A binder for this site has to satisfy two kinds of surface at once: a greasy, aromatic patch that rewards buried hydrophobic side chains, and a surrounding rim rich in positive charge that calls for acids. The target was a cyclodipeptide synthase from Streptomyces, and the binder was a 66-residue minibinder. All structures and outcomes here were computed, not measured, so real binding could differ from what the model predicted.

Target sequence: MPSEVTSSLTIPKTTSPPSRRRRYKTEIAFVSPVSDRHTFEEHSNCFLGISLENSNFRPIKVRSMVEWISRRFSRCTVLVGDSIHRITLESTRGLCPPEALTEALRLGREFIDEQAHIFDDFRDRTDFTFINCSEVQTSDAYQSYHRALRDYFSQDANFYTSVEAFGRRYHSKHSNGASEAELERRIQMSSDYFLEEFAIFCCLKERGLPVMLYPGSFSTLSEIAAGEHEGAPKELRDLIVVSLKLQGR

Starting binder sequence: LKEKIKRLGFTDQEAADLLDVYSFQRIFPISWADLSPKEKELMEYFDDNFGDAQFYDNALERFERS

Folding the sequences together gives this model.
């Protein structure tokens, strides 16, 4: 149950003046592999990835994506990126590992507490079910996929380079006086994030969720879907990746 | 684009840095509440003009051409 129905005794969290542009339209930016561009909606199940502390997951944008999904899929698993966010908190905010995990889990609970009603408004068309990354990571399947992905990462130079490129580009520009050794550690942490995420995606694909929806892009996933990293788990290679974009109205 | 950036009071480098933040949000967070009103406006402009970027390098390339 939500907490208090009346919040008149507290300061509303959204006290800033309303923006003139408060509506968003969800569109497909691209689909990987391209061959699935016109057929991916034939699947009745999908999952939507949620990133914490990301401007695309403000309520107004989430509502746009949820409505878009509700017109196209009968079932959608909402994957909340709680536990994997700890890696970001450690590398960018200097939290120690236990504090980073505690805060990441709290942010995940906060997302669900504050935004579940948006998904519930569309329950007559789509069955939305929440799952946290932390829950998926307790499974034996996750451990097997994660180990396979880490082994592949350590053994294949092209996969290694592709996975680390995202974090390397970011941290090289935002060193903040860090030593070369510290920068390499932060880059490795960002790579660790993606390896955990990919293992989670493998688990969801194995559970019968063939379509991943996300507002944004990541080149390594598109490369895998196109057949470039053949050592990746089959489940990841067969995942249909749908990148969404959100346009103001 | 560059005219919008100047009107909001950003240098080209400041706008490019914010575009990197926008593009890297997959795992590198921003706090929306901590953004200034002008930064929020520029981020919304990025939604309209760079939301379909397939890779982070593509967004920067398009920005530099404008």
């Amino acid at each position: 149950m939500p907490s208090e129905v009346t919040s008149s005794l507290t300061i509303p969290k959204t006290t800033s003046p309303p923006s003139r542009r408060r509506r968003y339209k969800t569109e497909i930016a691209f689909v990987s592999p391209v061959s699935d561009r016109h057929t991916f909606e034939e699947h009745s199940n999908c999952f939507l990835g949620i990133s914490l502390e990301n401007s695309n997951f403000r309520p107004i944008k989430v509502r746009s994506m949820v409505e878009w999904i509700s017109r196209r899929f009968s079932r959608c698993t909402v994957l909340v990126g709680d536990s994997i966010h700890r890696i970001t908190l450690e590398s960018t905010r200097g939290l120690c590992p236990p504090e980073a995990l505690t805060e990441a889990l709290r942010l995940g609970r906060e997302f669900i507490d504050e935004q579940a009603h948006i998904f519930d408004d569309f329950r007559d068309r789509t069955d939305f079910t929440f799952i946290n990354c932390s829950e998926v990571q307790t499974s034996d399947a996750y451990q097997s996929y994660h180990r396979a992905l880490r082994d592949y990462f350590s053994q294949d130079a092209n996969f290694y380079t592709s996975v680390e490129a995202f974090g390397r580009r970011y941290h090289s520009k935002h060193s903040n006086g860090a030593s070369e050794a510290e920068l390499e550690r932060r880059i490795q942490m960002s790579s660790d994030y993606f390896l955990e995420e990919f293992a989670i995606f493998c688990c969801l694909k194995e559970r019968g969720l063939p379509v991943m929806l996300y507002p944004g892009s990541f080149s390594t996933l598109s490369e895998i879907a196109a057949g470039e990293h053949e050592g990746a788990p089959k489940e990841l290679r067969d995942l249909i990746v749908v990148s969404l974009k959100l346009q103001g109205r | 684009l560059k005219e919008k950036i100047k009107r909001l009071g950003f240098t080209d480098q400041e706008a490019a840095d914010l575009l990197d933040v926008y593009s890297f949000q997959r795992i590198f967070p921003i706090s929306w509440a901590d953004l200034s009103p002008k930064e929020k406006e520029l981020m919304e402009y990025f939604d309209d003009n760079f939301g379909d970027a397939q890779f982070y390098d593509n967004a920067l390339e398009r920005f530099e051409r404008s």

On the target, F166, Y170, Y193, F194 and Y214 supplied most of the aromatic surface, with T88 and T92 beside it. Around them lay the basic residues R22, K61, R58, R169, K173 and K245, while E53 and E197 were acidic exceptions. The strand around Q247 and G248 also offered backbone hydrogen-bonding groups.

The starting binder met the patch with a loop running from F24 to W32. In its modelled pose, F24, I27 and F28 lay against the aromatics, R26 formed a salt bridge with the target's E197, and Q25 hydrogen-bonded to N54 and S55. The binder's acids D20, D47, D48 and D57 each paired with a basic target residue. Each design below was compared with the current lead, which at first was this starting binder.

## Design 1: positions 27 and 44

On the matter of I to F at position 27 with E to A at position 44, binding was predicted to suffer badly. The lead was unchanged. I27, in the binder's central loop, had been packed against the target's F166, S190, Y193 and F194. F27 kept F166, S190 and Y193, added I87 and T88, but lost F194. The backbone hydrogen bond to T88 survived. A44, on helix 3, left only a slight contact with R20. The whole pose shifted, and R26 also lost F194. The larger ring probably fitted poorly in a space that suited isoleucine, though the second mutation clouds that reading.

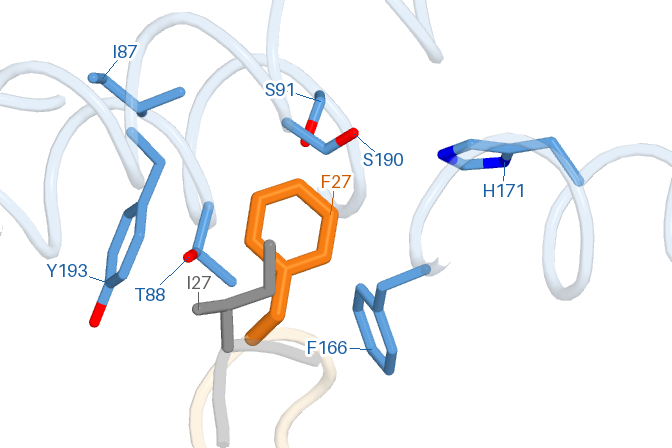
Close-up of I to F at position 27, with the old side chain in gray, the new one in orange and target residues including T88, F166, S190 and Y193 in blue. Here and below, any dashes link polar atoms that lie close in one sampled model; only those that persist from model to model count as bonds in the text.

## Design 2: positions 26 and 31

Loop mutations R to H at position 26 and S to P at position 31 in the binder: predicted to strengthen binding to the target. This design became the current lead. R26 had packed on the target's F166, F194 and Y214 and bridged to E197. H26 kept F194 and Y214, picked up F218, and held E197 through a hydrogen bond. S31 had made no steady contact, whereas P31 rested on E53 and R93. Histidine, both aromatic and polar, plausibly suits a spot that mixes rings with an acid. The two mutations were not separated, so neither can claim the gain.

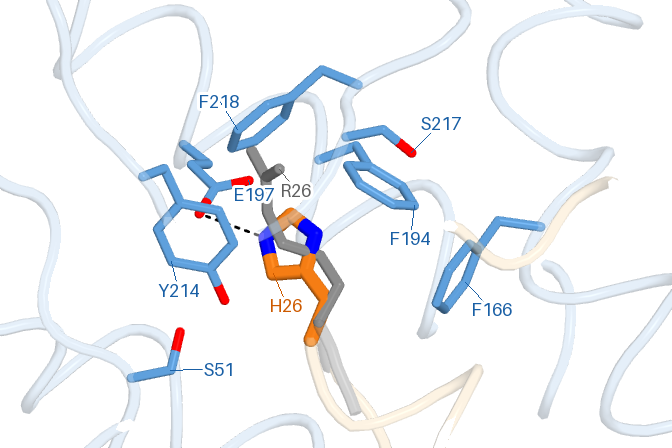
Close-up of R to H at position 26, with target residues F166, F194, E197, Y214 and F218.

## Design 3: positions 29 and 57

Tried P to H at position 29 and D to E at position 57; binding to the target dropped sharply, per model. The lead stayed in place. P29 had sat in the loop against the target's E53, with a backbone hydrogen bond to R93, while D57 had only a slight contact with R169. The model could not place the new binder with any confidence, so there were no new contacts to compare. Replacing a compact, rigid proline with a bulkier polar ring may have disturbed the loop, but the second mutation leaves this open.

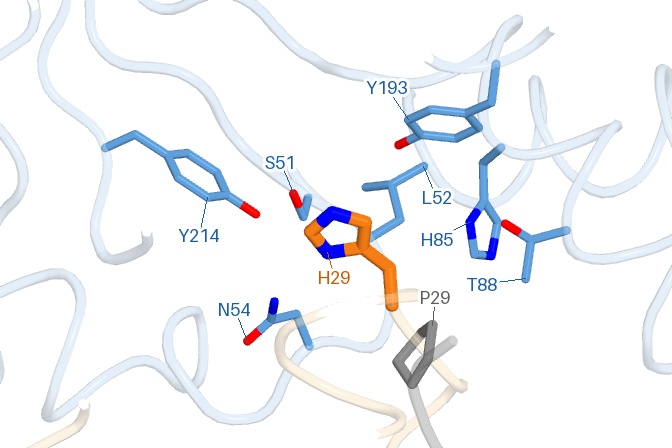
Close-up of P to H at position 29, the variant laid onto the earlier design's pose, with target residues including L52, N54, H85 and T88.

## Design 4: positions 25, 26 and 27

Incorporating Q to H at position 25, H to I at position 26 and W in place of I at position 27 was predicted to reduce affinity greatly. The lead was retained. These three neighbors had done very different work: Q25 hydrogen-bonded to the target's N54 and S55, H26 hydrogen-bonded to E197 while touching F194, Y214 and F218, and I27 packed on F166, Y193 and F194. No trustworthy placement emerged for the variant. Isoleucine cannot hydrogen-bond to E197 through its side chain, which may be part of the loss, but three simultaneous mutations cannot be untangled.

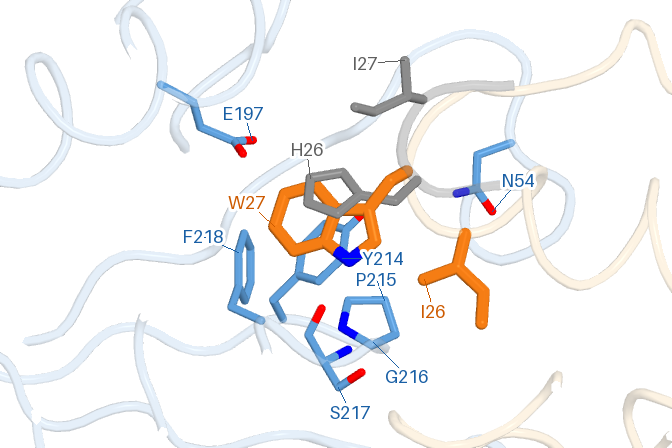
Close-up of I to W at position 27 and H to I at position 26, the variant laid onto the earlier design's pose, with target residues including E197, Y214 and F218.

## Design 5: positions 24 and 43

On the matter of F to Q at position 24 with M to Q at position 43, binding was predicted to suffer heavily. The lead did not change. F24 had opened the binder's loop by packing against the target's F166, R169 and Y170. M43, on helix 3, had grazed S55. Again the model found no pose it could trust. Glutamine is polar and lacks an aromatic ring, so it probably made a poor substitute among F166 and Y170. The mutation at 43 removed much less contact, though its share was not tested alone.

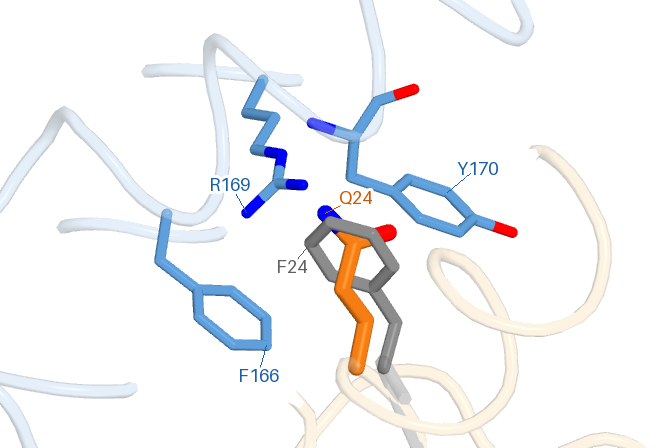
Close-up of F to Q at position 24, with target residues F166, R169 and Y170.

## Design 6: positions 31, 43 and 52

P to L at position 31, M to F at position 43 and D to E at position 52 in the binder: predicted to weaken binding to the target by a wide margin. The lead was kept. L31 still packed on the target's E53 but no longer on R93. F43 lost the faint touch on S55, and E52 lost one on K245. Elsewhere, P29 gained H85 and T88 but gave up its backbone hydrogen bond to R93, and E44 lost its salt bridge to R58. That missing charge pair may have contributed; the contacts do not show which mutation mattered most.

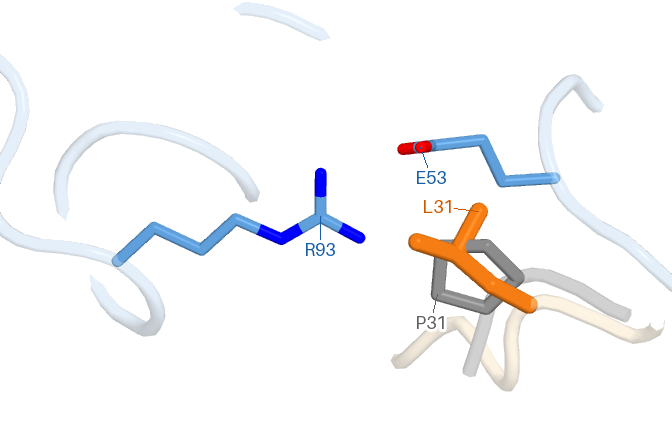
Close-up of P to L at position 31, with target residues E53 and R93.

## Design 7: positions 31 and 55

Tried P to W at position 31 and F to H at position 55; binding to the target fell a long way, per model. The lead stood. W31 kept the target's E53 and R93 in contact and even added a hydrogen bond to E53. F55, in the loop after helix 3, had covered A29, F30, G216, S217, S243 and K245. H55 held only S217, now with a backbone hydrogen bond as well. The lost hydrophobic cover at 55 is the likelier cause, since the contacts at 31 were largely intact.

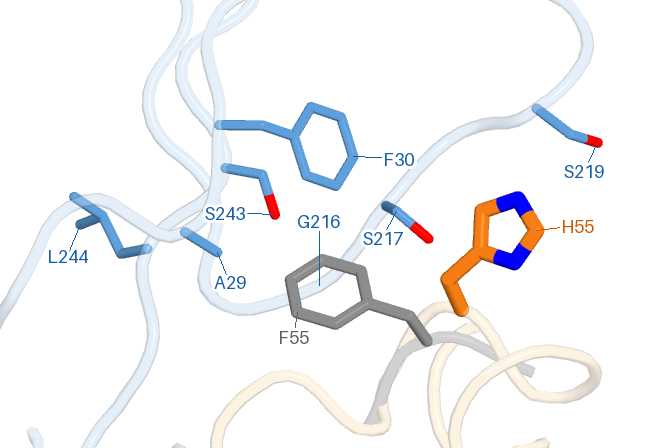
Close-up of F to H at position 55, with target residues including A29, F30, G216, S217 and S243.

## Design 8: positions 48 and 55

Incorporating D to W at position 48 and F to T at position 55 was predicted to reduce affinity. The lead was not replaced. D48, on helix 3, had formed a salt bridge with the target's R22 and a backbone hydrogen bond to Q247. W48 packed broadly on R22, Y24, G248 and R249, and its backbone bonded to that of G248. T55 made no steady contact at all. New surface at 48 therefore came at the price of a charge pair and of everything F55 had covered, a poor exchange on the model's account.

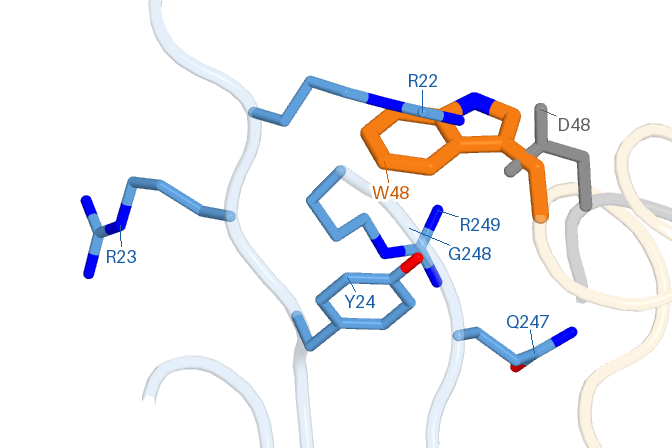
Close-up of D to W at position 48, with target residues including R22, Y24, Q247, G248 and R249.

## Design 9: positions 20 and 51

On the matter of D to T at position 20 with G to P at position 51, binding was predicted to improve. This design became the current lead. D20, on helix 2, had bridged to the target's K173. T20 gave up that charge pair but packed on Y170, K173 and H174. In the loop, G51 had only brushed K245, L246 and Q247, whereas P51 packed firmly on K245 and Q247. Q54 also gained a backbone hydrogen bond to S217. Broader packing may have outweighed the lost salt bridge, but the two mutations came as a pair.

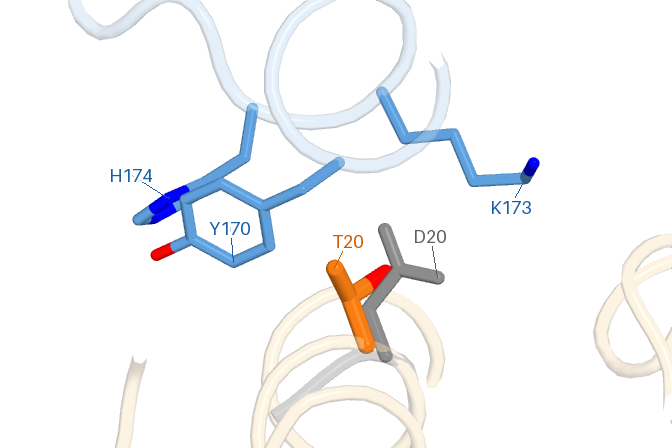
Close-up of D to T at position 20, with target residues Y170, K173 and H174.

## Design 10: positions 43, 50 and 54

M to Y at position 43, F to L at position 50 and Q to M at position 54 in the binder: predicted to leave binding to the target about as it was. The lead was not replaced. Y43 packed on the target's S55, where M43 had barely reached. Neither F50 nor L50 made steady contact. Q54 had hydrogen-bonded to N56, while M54 packed on N56 and G216 and kept the backbone hydrogen bond to S217. Small gains in packing may have offset the polar contact that was lost.

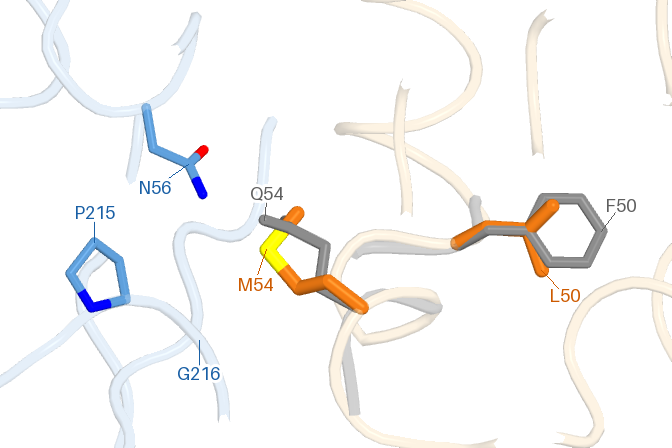
Close-up of Q to M at position 54 and F to L at position 50, with target residues N56, P215 and G216.

## Design 11: positions 26 and 51

Tried H to R at position 26 and P to G at position 51; binding to the target dropped steeply, per model. The lead held. R26 regained a salt bridge with the target's E197, added a hydrogen bond to the backbone of S217, and still packed on F194, Y214 and F218, losing only F166. G51 fell back to slight contacts with K245, L246 and Q247. P29 lost its backbone hydrogen bond to R93, and T20 lost Y170. On paper R26 looked well satisfied, so the contacts do not fully explain so large a drop.

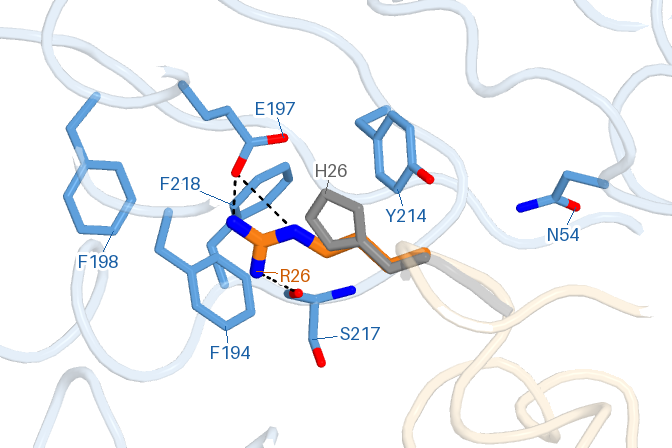
Close-up of H to R at position 26, with target residues including F194, E197, Y214, S217 and F218.

## Design 12: positions 47 and 55

Incorporating D to N at position 47 and F to W at position 55 was predicted to cut affinity severely. The lead remained. D47, on helix 3, had formed a salt bridge with the target's K61, hydrogen-bonded to Y24 and joined G248 backbone to backbone. F55 had filled its usual place against A29, F30, G216, S217, S243 and K245. The variant gave no dependable pose. Asparagine carries no charge to pair with K61, a plausible weakness, but the larger ring at 55 could equally have been responsible.

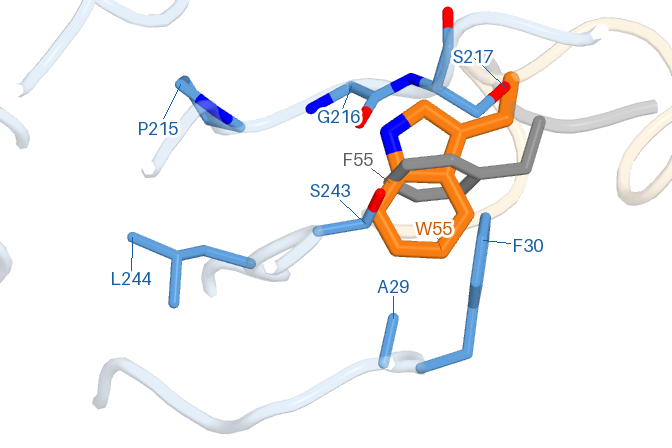
Close-up of F to W at position 55, with target residues including A29, F30, G216, S217 and S243.

## Design 13: positions 43, 54 and 62

On the matter of M to Y at position 43, Q to M at position 54 and R to V at position 62, binding was predicted to improve. This design became the current lead. Y43 packed on the target's S55, and M54 now lay on P215 and K245. Position 62, on helix 4, touched nothing steadily before or after. Elsewhere, E44 gained a salt bridge with R22, D52 gained one with K245, and Y56 reached F166. Those charge pairs may have helped. The first two mutations had been neutral alongside F to L at 50, so the gain cannot be credited to them alone.

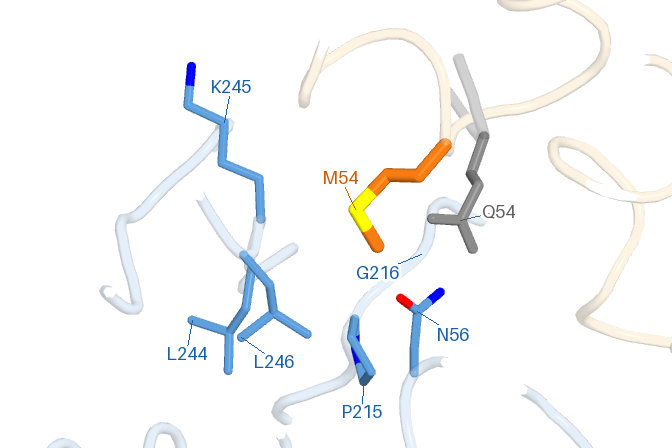
Close-up of Q to M at position 54, with target residues including N56, P215, G216 and K245.

## Design 14: positions 17, 31 and 56

D to N at position 17, P to S at position 31 and Y to S at position 56 in the binder: predicted to weaken binding to the target. The lead was unchanged. N17 kept only a slight contact with the target's H174. S31 scarcely met E53 and lost R93. Y56 had packed on F166 and R169, but S56 reached neither steadily. I30 gained a backbone pairing with E53, while Y43 lost S55. Small, polar serines probably could not replace the surface of proline and tyrosine, though the mutations were not tested apart.

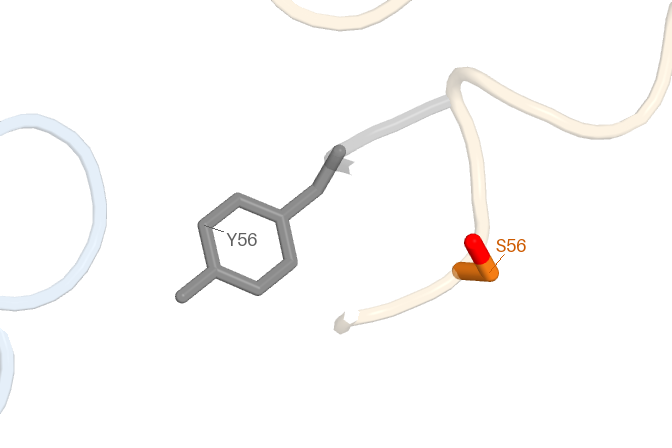
Close-up of Y to S at position 56, the old binder laid onto the new pose, with no target residue close enough to be drawn.

## Design 15: positions 49 and 50

Tried N to H at position 49 and F to L at position 50; binding to the target dropped, per model. The lead was kept. H49, on helix 3, merely grazed the target's Q247, and L50 gained a backbone hydrogen bond to K245. Against that, W32 lost S55, P51 lost Q247, and D48 lost its hydrogen bond to the backbone of R249. The losses lay away from the mutated side chains, which suggests a small resettling of the interface; the contacts do not say what set it off.

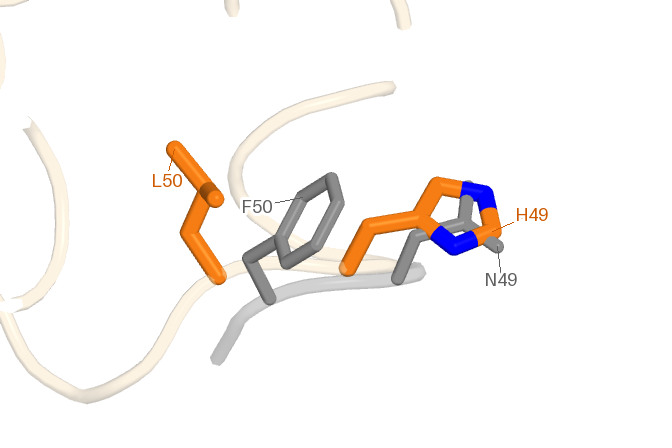
Close-up of F to L at position 50 and N to H at position 49, with no target residue close enough to be drawn.

## Design 16: positions 58 and 59

Incorporating N to D at position 58 and A to P at position 59 was not predicted to alter affinity noticeably. The lead stayed. Both positions sat on helix 4, and neither had made steady contact. D58 formed a salt bridge with the target's K173, while P59 still touched nothing. Meanwhile E44 lost its bridge to R22 and D52 its bridge to K245. One charge pair gained against two lost elsewhere may explain why the new acid brought no net benefit.

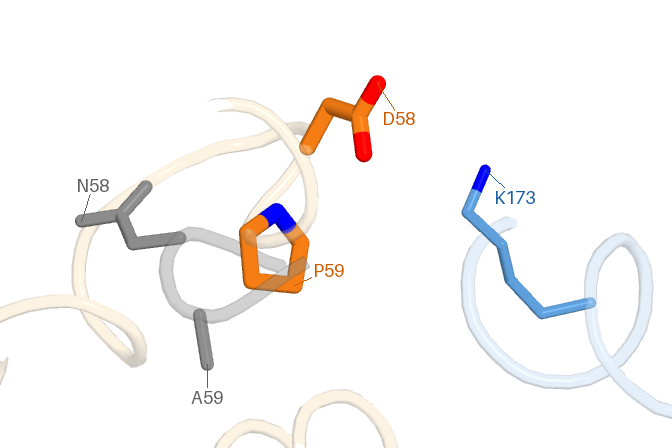
Close-up of N to D at position 58 and A to P at position 59, the old binder laid onto the new pose, with target residue K173.

## Design 17: positions 33, 59 and 60

On the matter of A to K at position 33, A to P at position 59 and L to E at position 60, binding was predicted to be essentially unaffected. The lead was not replaced. K33 and P59 made no steady contact with the target. E60 packed on K173 just as L60 had, without a recorded salt bridge. N58 gained a hydrogen bond to K173, while D52 lost its bridge to K245 and W32 lost S55. These modest exchanges probably balanced out.

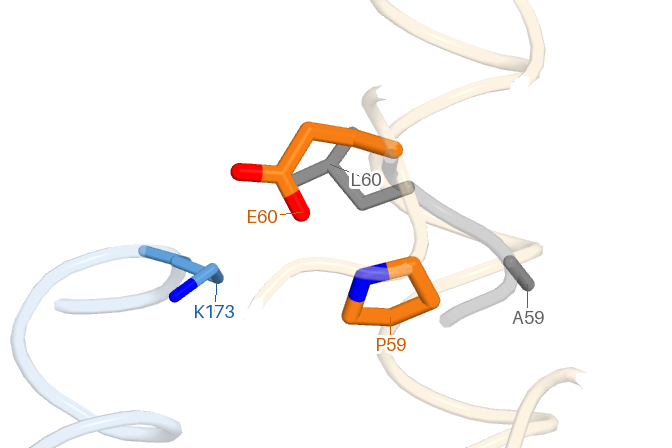
Close-up of L to E at position 60 and A to P at position 59, with target residue K173.

## The final lead

The best design overall was the one from design 13, carrying T20, H26, P31, Y43, P51, M54 and V62. It was predicted to bind far better than the starting binder, with a confidently modelled interface.

Final binder sequence: LKEKIKRLGFTDQEAADLLTVYSFQHIFPIPWADLSPKEKELYEYFDDNFPDAMFYDNALEVFERS

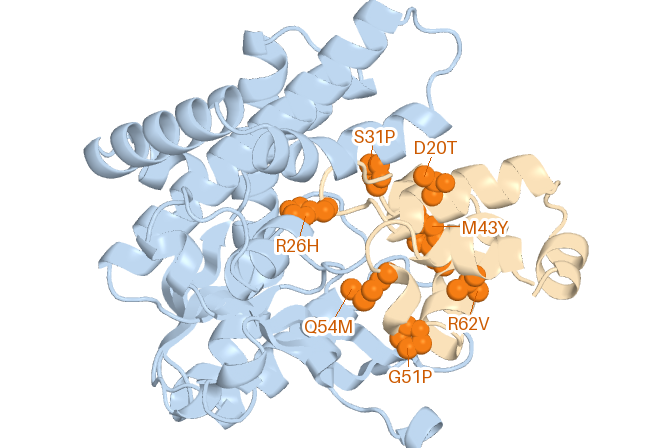
The whole final complex, with the target in pale blue, the binder in pale orange and the side chains that differ from the start shown as orange spheres.

## What this target wants from a binder

The predictions favored a hydrophobic loop against the target's aromatic patch. F24 and I27 appeared to be anchors: glutamine at 24 and larger aromatics at 27 all came with large losses, though always beside other mutations. F28 packed on the same patch but was never varied. At 26, histidine was the favored choice, meeting both the rings and E197; arginine and isoleucine fared worse in mixed designs.

Compact prolines seemed to suit the loop at 29 and 31. Serine, leucine and tryptophan at 31 all appeared in weaker designs, even where tryptophan kept its contacts. At 55, phenylalanine looked hard to replace, since histidine, threonine and tryptophan each accompanied a loss.

Along the basic rim, acids at 44, 47, 48, 52 and 57 paired with R22, R58, K61, R169, K173 or K245, and are best kept. More charge was not automatically better: threonine at 20 replaced an acid in an improved design, and a new acid at 58 brought no gain. P51, Y43 and M54 belonged to improved combinations, but their separate worth remains unsettled. The things to avoid are polar swaps in the greasy loop, oversized rings at 27, and trading away F55's cover for contacts elsewhere.